# Fitting a nanobody to an L7Ae-like ribosomal protein

How do you grip a surface where greasy side chains lie among charged ones? A binder must cover methionine, valine and proline without stranding nearby glutamates and lysines away from water. That is the problem posed by this site on the 50S ribosomal protein L7Ae-like protein from Oscillospiraceae.

Target sequence: MCRSMPMYRRKKMSSKLTDCDNLVVGVRQAKRLLSERNVSKAYIAKDADPYITDPIIKKLKKLDIETEMVPSKKELGKMCKIDVDAAIAVIKKN

Starting nanobody: QVQLQESGGGLVQAGGSLRLSCAASGSTIKDRSVGWYRQAPGKQREFVAISLLSRTDYAGSVKGRFTISRDNAKNTVYLQMNSLEPEDTAVYYCNVWVGLEEYWGQGTQVTVSA

Folding the sequences together gives this model.
């Protein structure tokens, strides 16, 4: 779970590792981690451009990676604690 | 098969409160995207609230008045609606994503009278 709540209620001086430390946002970074076989789970925004997301979804299925849809890029960005929309986010294995 | 059943709608005067429930079967809602949407007559279905991975977000028009929550043990999601206004009148639908598939309930009517 990427939200052990350290970023939203920012744990000020905490150095404790959480699921959010393994969360990586963005199409470029997701493609890189997929090519490295370093993805354990993916989140895809439903309203993202299918030209961008469909090839990634195909690869996720081929690699049998757990994939969950999120209703919108806005909500996925908020889940990832960034101020911008996000089309895709992945969780690293390592 | 995943099924969603909303309940708790009804008629309420402006300023009142209602709590909607959505019971899910056929899949757990734990770690899933669950949400509430609404549709007034003649309008498109619009976003109300979402819960994902311990985070919540709301449409601006309901923020501060509505609260989404869930009880994973009962496989149920809730919408607490306070300070209701006539413009909140709509059919309310719960929604869940399970993997790449989207599921909807049949809806529950909420009517807010002046």
């Amino acid at each position: 779970m990427c939200r052990s709540m350290p970023m939203y209620r920012r744990k000020k001086m905490s150095s404790k590792l959480t699921d959010c430390d393994n969360l990586v946002v963005g199409v470029r970074q997701a493609k890189r981690l997929l090519s490295e076989r370093n993805v354990s789970k993916a989140y895809i925004a439903k309203d993202a451009d299918p030209y961008i997301t469909d090839p990634i979804i195909k690869k996720l299925k081929k690699l049998d990676i757990e994939t969950e849809m999120v209703p919108s890029k806005k909500e996925l960005g908020k889940m990832c604690k960034i101020d911008v929309d996000a089309a895709i986010a992945v969780i690293k294995k390592n | 098969q995943v099924q969603l059943q909303e309940s708790g709608g009804g008629l309420v005067q402006a300023g009142g409160s209602l709590r909607l429930s959505c019971a899910a079967s056929g899949s757990t809602i734990k770690d899933r995207s669950v949400g509430w949407y609404r549709q007034a007559p003649g309008k498109q279905r619009e976003f109300v609230a979402i819960s994902l991975l311990s985070r919540t977000d709301y449409a601006g028009s309901v923020k501060g008045r509505f609260t989404i929550s869930r009880d994973n043990a009962k496989n149920t999601v809730y919408l607490q609606m306070n300070s209701l206004e006539p413009e909140d009148t709509a059919v309310y639908y719960c929604n869940v994503w399970v993997g790449l598939e989207e599921y909807w309930g049949q809806g529950t009517q909420v009517t807010v009278s002046a």

Every structure and binding outcome here is computed, and nothing has been measured. Residues are numbered sequentially along each chain, not by an antibody scheme. Each variant is compared with the reference, the best design so far, beginning with the starting nanobody.

## L53N

Problem: Binder Leu53, in the CDR2 loop, rests against target Tyr43. Does L53N make the nanobody stick better?

Solution: No, predicted binding is worse, and the variant has no reliable pose. Polar asparagine is probably a poorer partner for the aromatic ring.

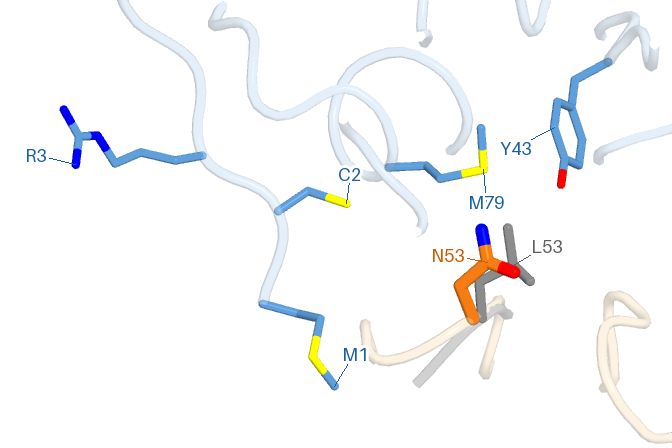
L53N near target Tyr43 and Met79, with the old side chain gray, the new one orange and target residues blue. Only one of the repeated predictions is pictured each time, with dashes for its possible hydrogen bonds; the description keeps to bonds found in a majority of the models.

## R55D

Problem: Binder Arg55, in CDR2, hydrogen-bonds to the backbone of target Lys78 and touches Met79 and the similarly charged Lys81. Does R55D raise, lower or preserve binding?

Solution: It lowers predicted binding sharply, leaving the pose uncertain. Aspartate could complement the lysines, but arginine's reach and hydrogen bond seem to matter more.

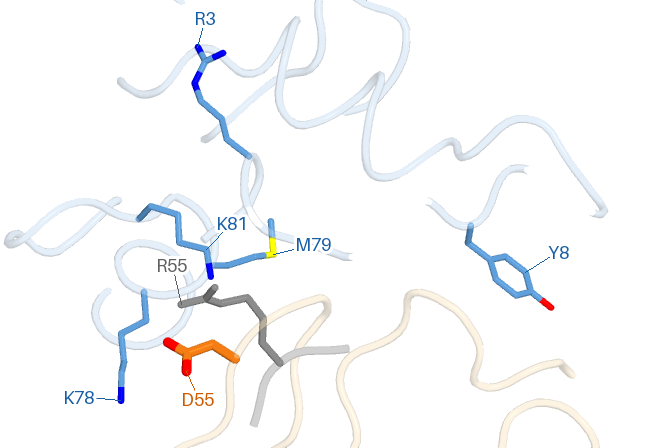
R55D beside target Lys78, Met79 and Lys81.

## L53I+D57E

Problem: Binder Leu53 touches target Tyr43, while binder Asp57 forms a salt bridge with target Lys78, close to Glu75. What does L53I+D57E do to predicted binding?

Solution: Decline, and a steep one. No dependable pose emerges. Altered branching or a longer acid could spoil the fit, but their effects cannot be separated.

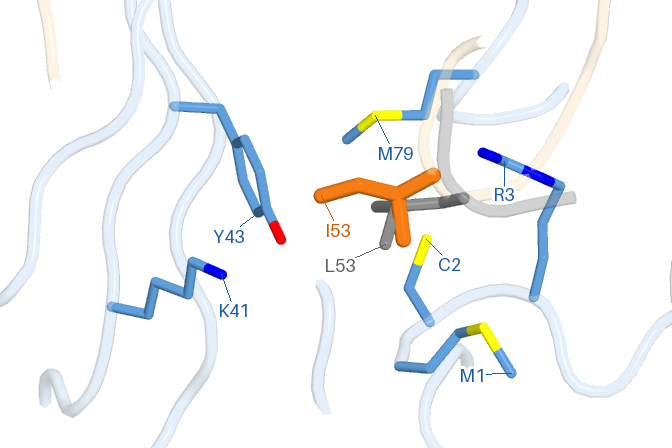
L53I overlaid on the reference pose, near target Tyr43 and Met79.

## S33L

Problem: Binder Ser33, in CDR1, only grazes target Met69 and Pro71. Would you regret ordering S33L?

Solution: Probably, since predicted binding is far worse. The nanobody finds no convincing placement. Leucine's forked shape may fit poorly here, even among nonpolar neighbours.

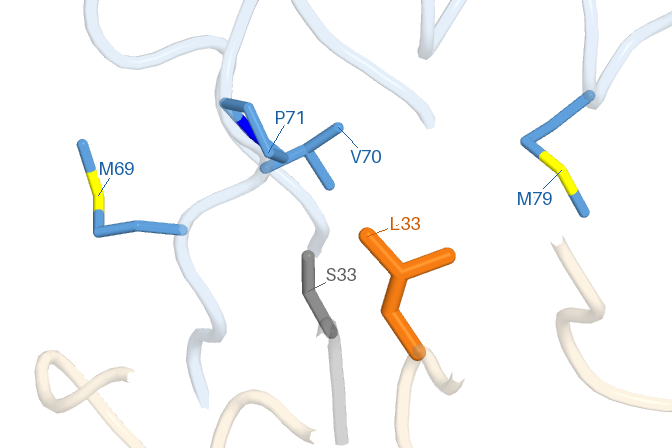
S33L beside target Met69, Val70 and Pro71.

## R55T+D57R

Problem: Binder Arg55 and Asp57 hold target Lys78 by its backbone and its charge, respectively. Would swapping the reference for R55T+D57R improve our hit?

Solution: No, it is a large predicted setback, with no trustworthy pose. Arginine at 57 might attract target Glu75, but it forfeits the salt bridge to Lys78, and threonine shortens the reach at 55.

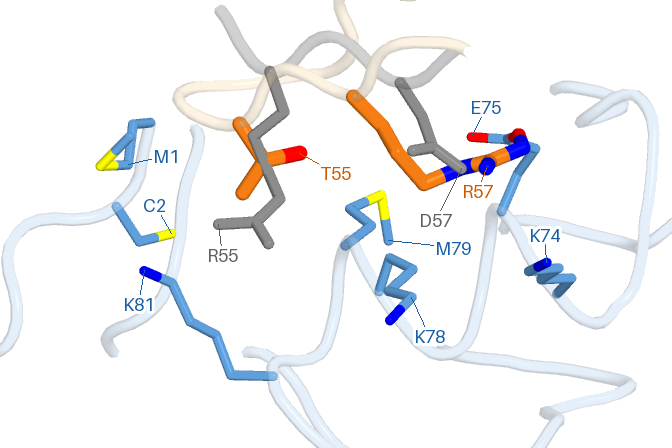
R55T+D57R near target Glu75, Lys78 and Met79.

## R55V+D57Y

Problem: The same binder pair, which contacts target Glu75, Lys78, Met79 and Lys81, now becomes uncharged. True or false: R55V+D57Y weakens binding.

Solution: True, it is predicted to become much weaker. The pose is unresolved, and nonpolar surface apparently fails to replace the two polar links to target Lys78.

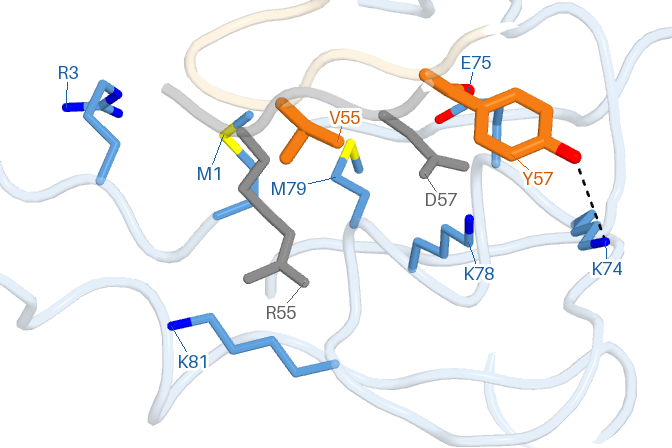
R55V+D57Y near target Glu75, Lys78 and Lys81.

## R32Y+L53I

Problem: Binder Arg32, in CDR1, makes a salt bridge with target Glu68, and binder Leu53 meets target Tyr43. Does R32Y+L53I tighten the grip?

Solution: No, modelled binding is far worse, without a settled pose. Tyrosine cannot keep the salt bridge, though L53I may also contribute.

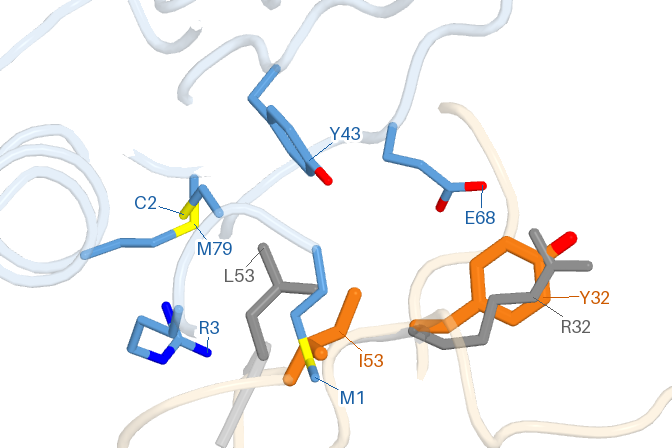
R32Y+L53I overlaid on the reference pose, with target Glu68 and Tyr43.

## G99P

Problem: The backbone of binder Gly99, in CDR3, hydrogen-bonds to target Glu68 and to the backbone of Met69. Does G99P raise, lower or preserve binding?

Solution: It greatly lowers predicted binding, and no clear pose remains. Proline lacks an amide hydrogen and restricts the chain, either of which could disrupt this pairing.

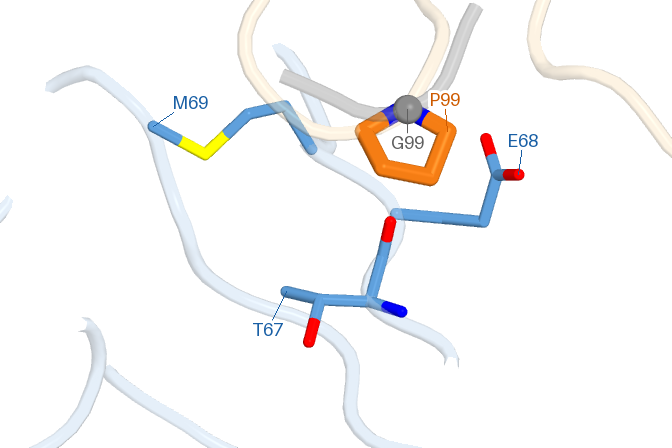
G99P overlaid on the reference pose, beside target Thr67, Glu68 and Met69.

## L53Y

Problem: L53Y puts an aromatic ring where binder Leu53 meets target Tyr43. Which word describes the predicted effect on binding?

Solution: Decline, by a wide margin. With no reliable pose, there is no evidence of ring stacking, and tyrosine may be too bulky here.

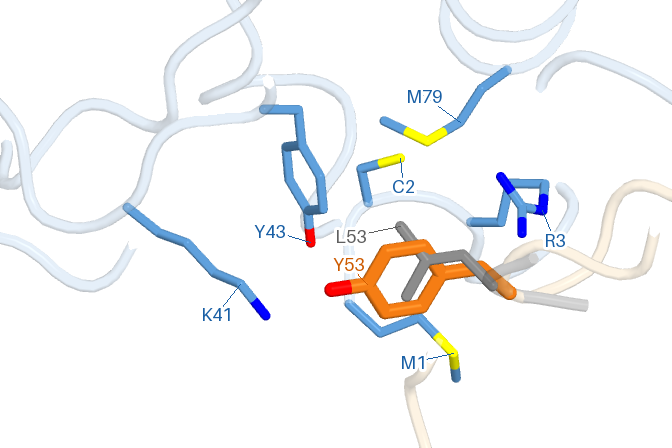
L53Y overlaid on the reference pose, near target Lys41 and Tyr43.

## R32S+I50L

Problem: Binder Arg32 pairs with target Glu68, and binder Ile50 lies against target Pro71 and Glu75. Is R32S+I50L an order you would regret?

Solution: Probably, as computed binding falls a long way and the placement becomes doubtful. Losing the salt bridge is a plausible cause, as is reshaping the side chain at 50.

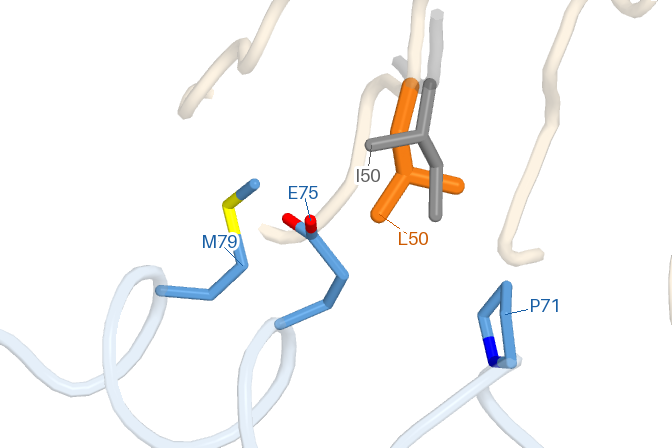
I50L near target Pro71, Glu75 and Met79.

## R32Y+G99E

Problem: Binder Arg32 and Gly99 both engage target Glu68. Would R32Y+G99E be an upgrade on the reference?

Solution: No, a major setback is predicted, with no credible pose. Removing a positive charge and adding a negative one near target Glu68 may turn attraction into repulsion.

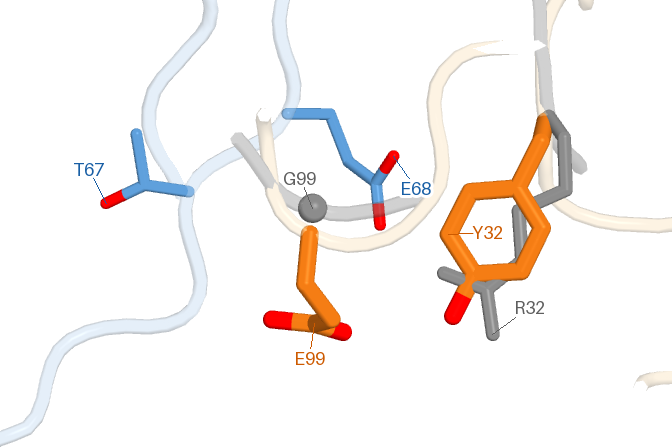
R32Y+G99E overlaid on the reference pose, with target Thr67 and Glu68.

## G99S

Problem: G99S adds a small side chain where the binder's backbone meets target Glu68 and Met69. True or false: binding weakens.

Solution: True, predicted binding is weaker, and the pose is uncertain. Serine can make the same backbone bonds, so the contacts do not explain the loss.

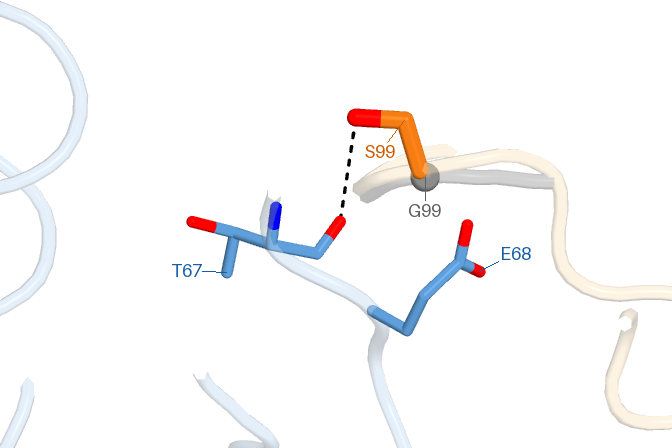
G99S beside target Thr67 and Glu68.

## L52F+G99K

Problem: Binder Leu52 nestles against target Val70 and Met79, while binder Gly99 bonds to target Glu68 and Met69. Does L52F+G99K help the nanobody stick?

Solution: No, it is expected to bind far worse, and no firm pose appears. Phenylalanine may crowd its neighbours, but this pair alone cannot assign blame.

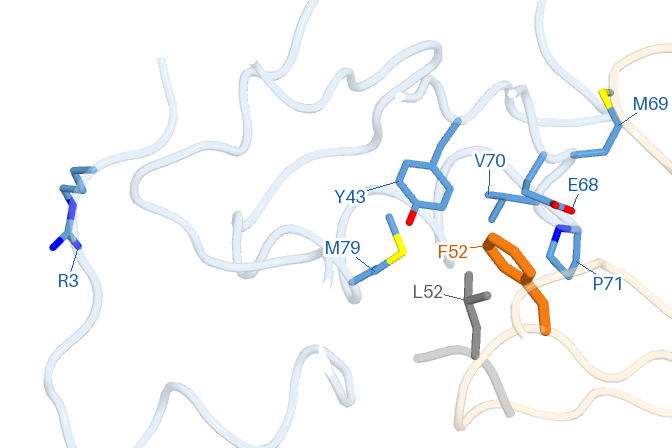
L52F near target Tyr43, Val70 and Met79.

## L100M

Problem: Binder Leu100, in CDR3, leans on target Thr67 and Met69. Does L100M raise, lower or preserve binding?

Solution: It roughly preserves predicted binding. Methionine keeps both contacts and reaches target Ile57, a gain perhaps offset by the cost of ordering a flexible chain. The starting design remains the reference.

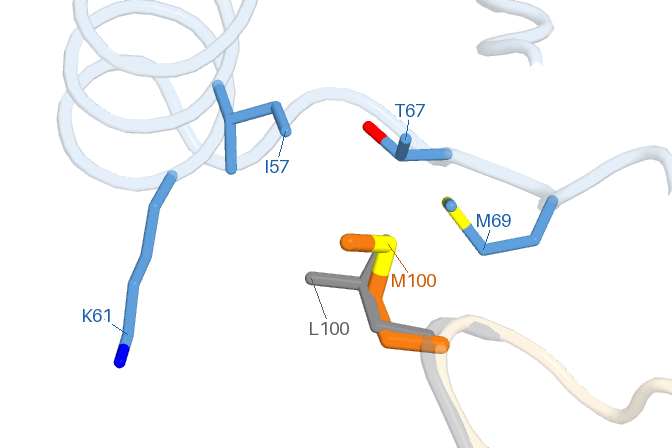
L100M among target Ile57, Thr67 and Met69.

## S33F

Problem: S33F replaces binder Ser33, which scarcely reaches target Met69 and Pro71, with phenylalanine. Sum up the predicted consequence.

Solution: Improvement, and a large one. Binder Phe33 presses against target Val70, Pro71 and Glu75. Since leucine fares badly here, the flat ring probably matters more than greasiness alone; aromatic faces often sit well against proline.

The pose also shifts. The backbone of binder Asp31 gains a hydrogen bond to target Tyr43, binder Tyr37 gains one to target Glu75, and binder Leu53 reaches target Asp21. Binder Ile50 and Leu52 give up target Pro71 and Val70, respectively, and binder Asp57 no longer sits close to the like charge of target Glu75. This variant becomes the reference.

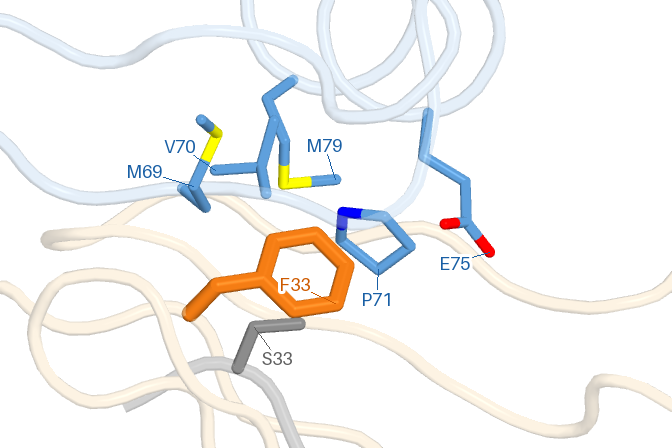
S33F beside target Val70, Pro71 and Glu75.

## F33S+R55V

Problem: Binder Phe33 covers target Val70, Pro71 and Glu75. Binder Arg55 now forms a salt bridge with target Asp21, touches Cys2, Leu23 and Met79, and hydrogen-bonds to the Met79 backbone. Would you regret ordering F33S+R55V?

Solution: Probably, because predicted binding is far worse. Binder Ser33 merely brushes the target, and binder Val55 touches target Lys78 and Met79 without polar bonds. The pose shifts, restoring some earlier packing but losing the hydrogen bonds from binder Asp31 and Tyr37. Removing the ring likely explains much of this, while valine's share is unknown.

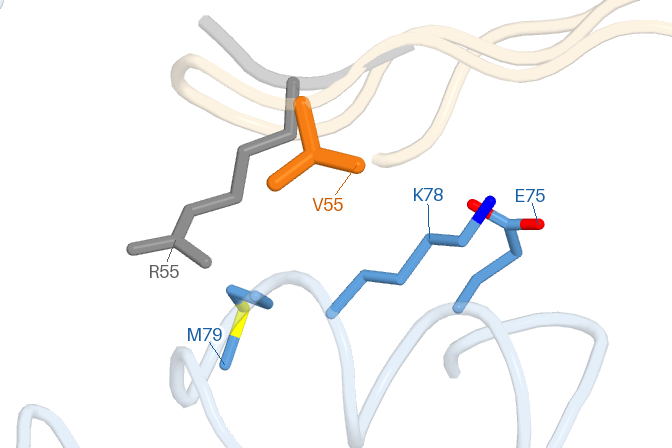
R55V near target Lys78 and Met79, with the old binder overlaid on the new pose.

## V98I+L100Y

Problem: In the reference, binder Val98 skims target Glu68 and binder Leu100 contacts target Met69. Would switching to V98I+L100Y improve our hit?

Solution: Yes, an improvement is predicted. Binder Ile98 still hardly meets target Glu68, whereas binder Tyr100 spans target Thr67 and Met69. The broader ring may cover this strand better, or isoleucine may steady the loop. Neither is tested alone, and both join the reference.

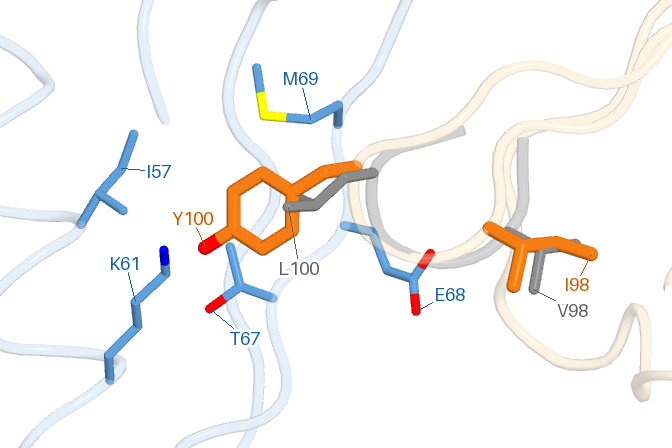
V98I+L100Y near target Thr67, Glu68 and Met69.

## S51D

Problem: Binder Ser51, in CDR2, makes only glancing contact with target Met79. True or false: S51D gives a weaker binder.

Solution: True, predicted binding is much weaker, with no secure pose. So faint a contact explains little, though a charge in a cramped spot might distort the loop.

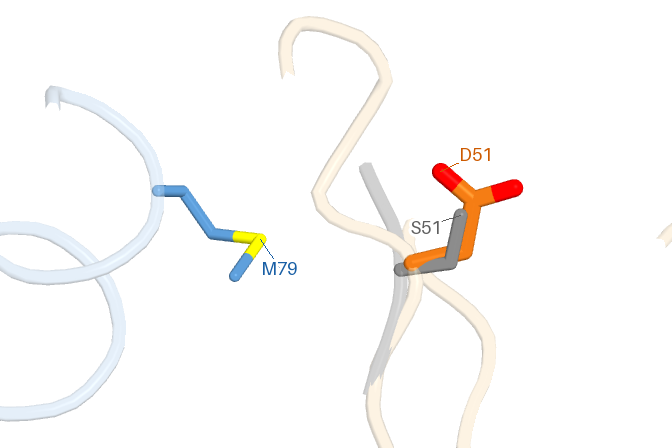
S51D overlaid on the reference pose, beside target Met79.

## V34A+G99K

Problem: Binder Val34 has no consistent target contact, and binder Gly99 bonds through its backbone to target Glu68 and Met69. Does V34A+G99K make the nanobody stick better?

Solution: Yes, predicted binding improves, and both mutations are kept. Binder Lys99 retains the backbone bonds, while binder Asp31 trades a backbone hydrogen bond to target Lys41 for a salt bridge. Lysine may suit the nearby target Glu68, although no salt bridge appears there, or alanine may let CDR1 adjust. G99K also appears in an earlier losing pair, so context seems to matter.

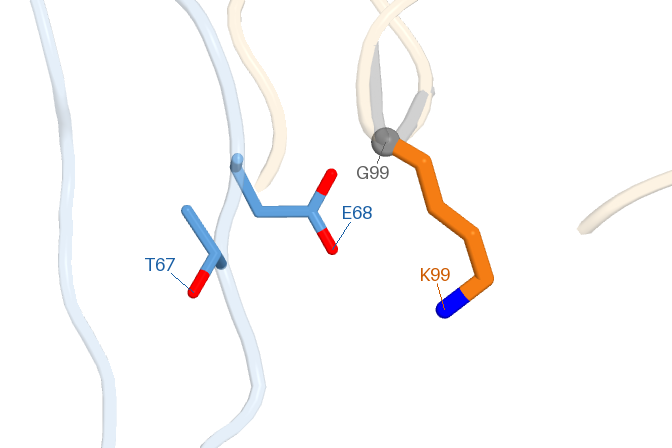
G99K beside target Thr67 and Glu68.

## What this target wants

The best design carries S33F+V34A+V98I+G99K+L100Y. It has a confidently modelled interface and is predicted to bind far better than the start.

Final sequence: QVQLQESGGGLVQAGGSLRLSCAASGSTIKDRFAGWYRQAPGKQREFVAISLLSRTDYAGSVKGRFTISRDNAKNTVYLQMNSLEPEDTAVYYCNVWIKYEEYWGQGTQVTVSA

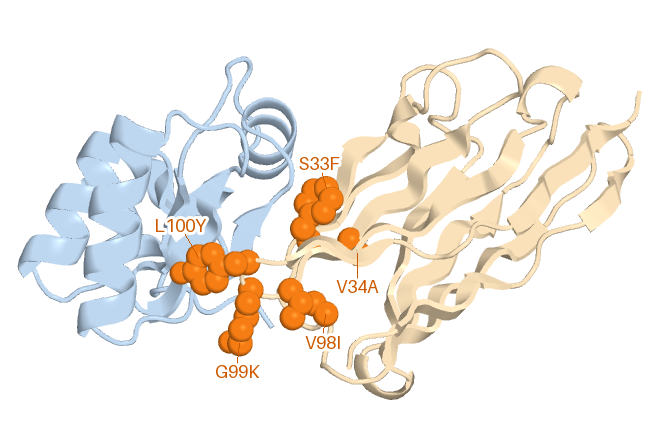
The final complex, with the target pale blue, the binder pale orange and side chains that differ from the start as orange spheres.

Above all, the predictions favor a flat aromatic ring at binder position 33, covering target Val70, Pro71 and Glu75. Beside it, they favor keeping the binder's aliphatic Ile50, Leu52 and Leu53 around target Met79 and Tyr43. Binder Trp97, never varied, covers target Lys46, Met69 and Pro71. Binder Tyr100 ends up against target Ile57, Lys61, Thr67 and Met69, although its benefit is seen only together with V98I.

Around this packing, the favored design matches charges: binder Asp31, Arg32, Arg55 and Asp57 pair with target Lys41, Glu68, Asp21 and Lys78, respectively. Binder position 99 needs a backbone able to bond with target Glu68 and Met69, which both glycine and lysine can supply.

The predictions disfavor leucine at binder position 33, aspartate at 51 or 55, asparagine or tyrosine at 53, and proline or serine at 99. Every variant that replaces binder Arg32, Arg55 or Asp57 also loses ground, though mostly as part of a pair. Most of these warnings come from the starting pose, so apply them cautiously once the pose shifts.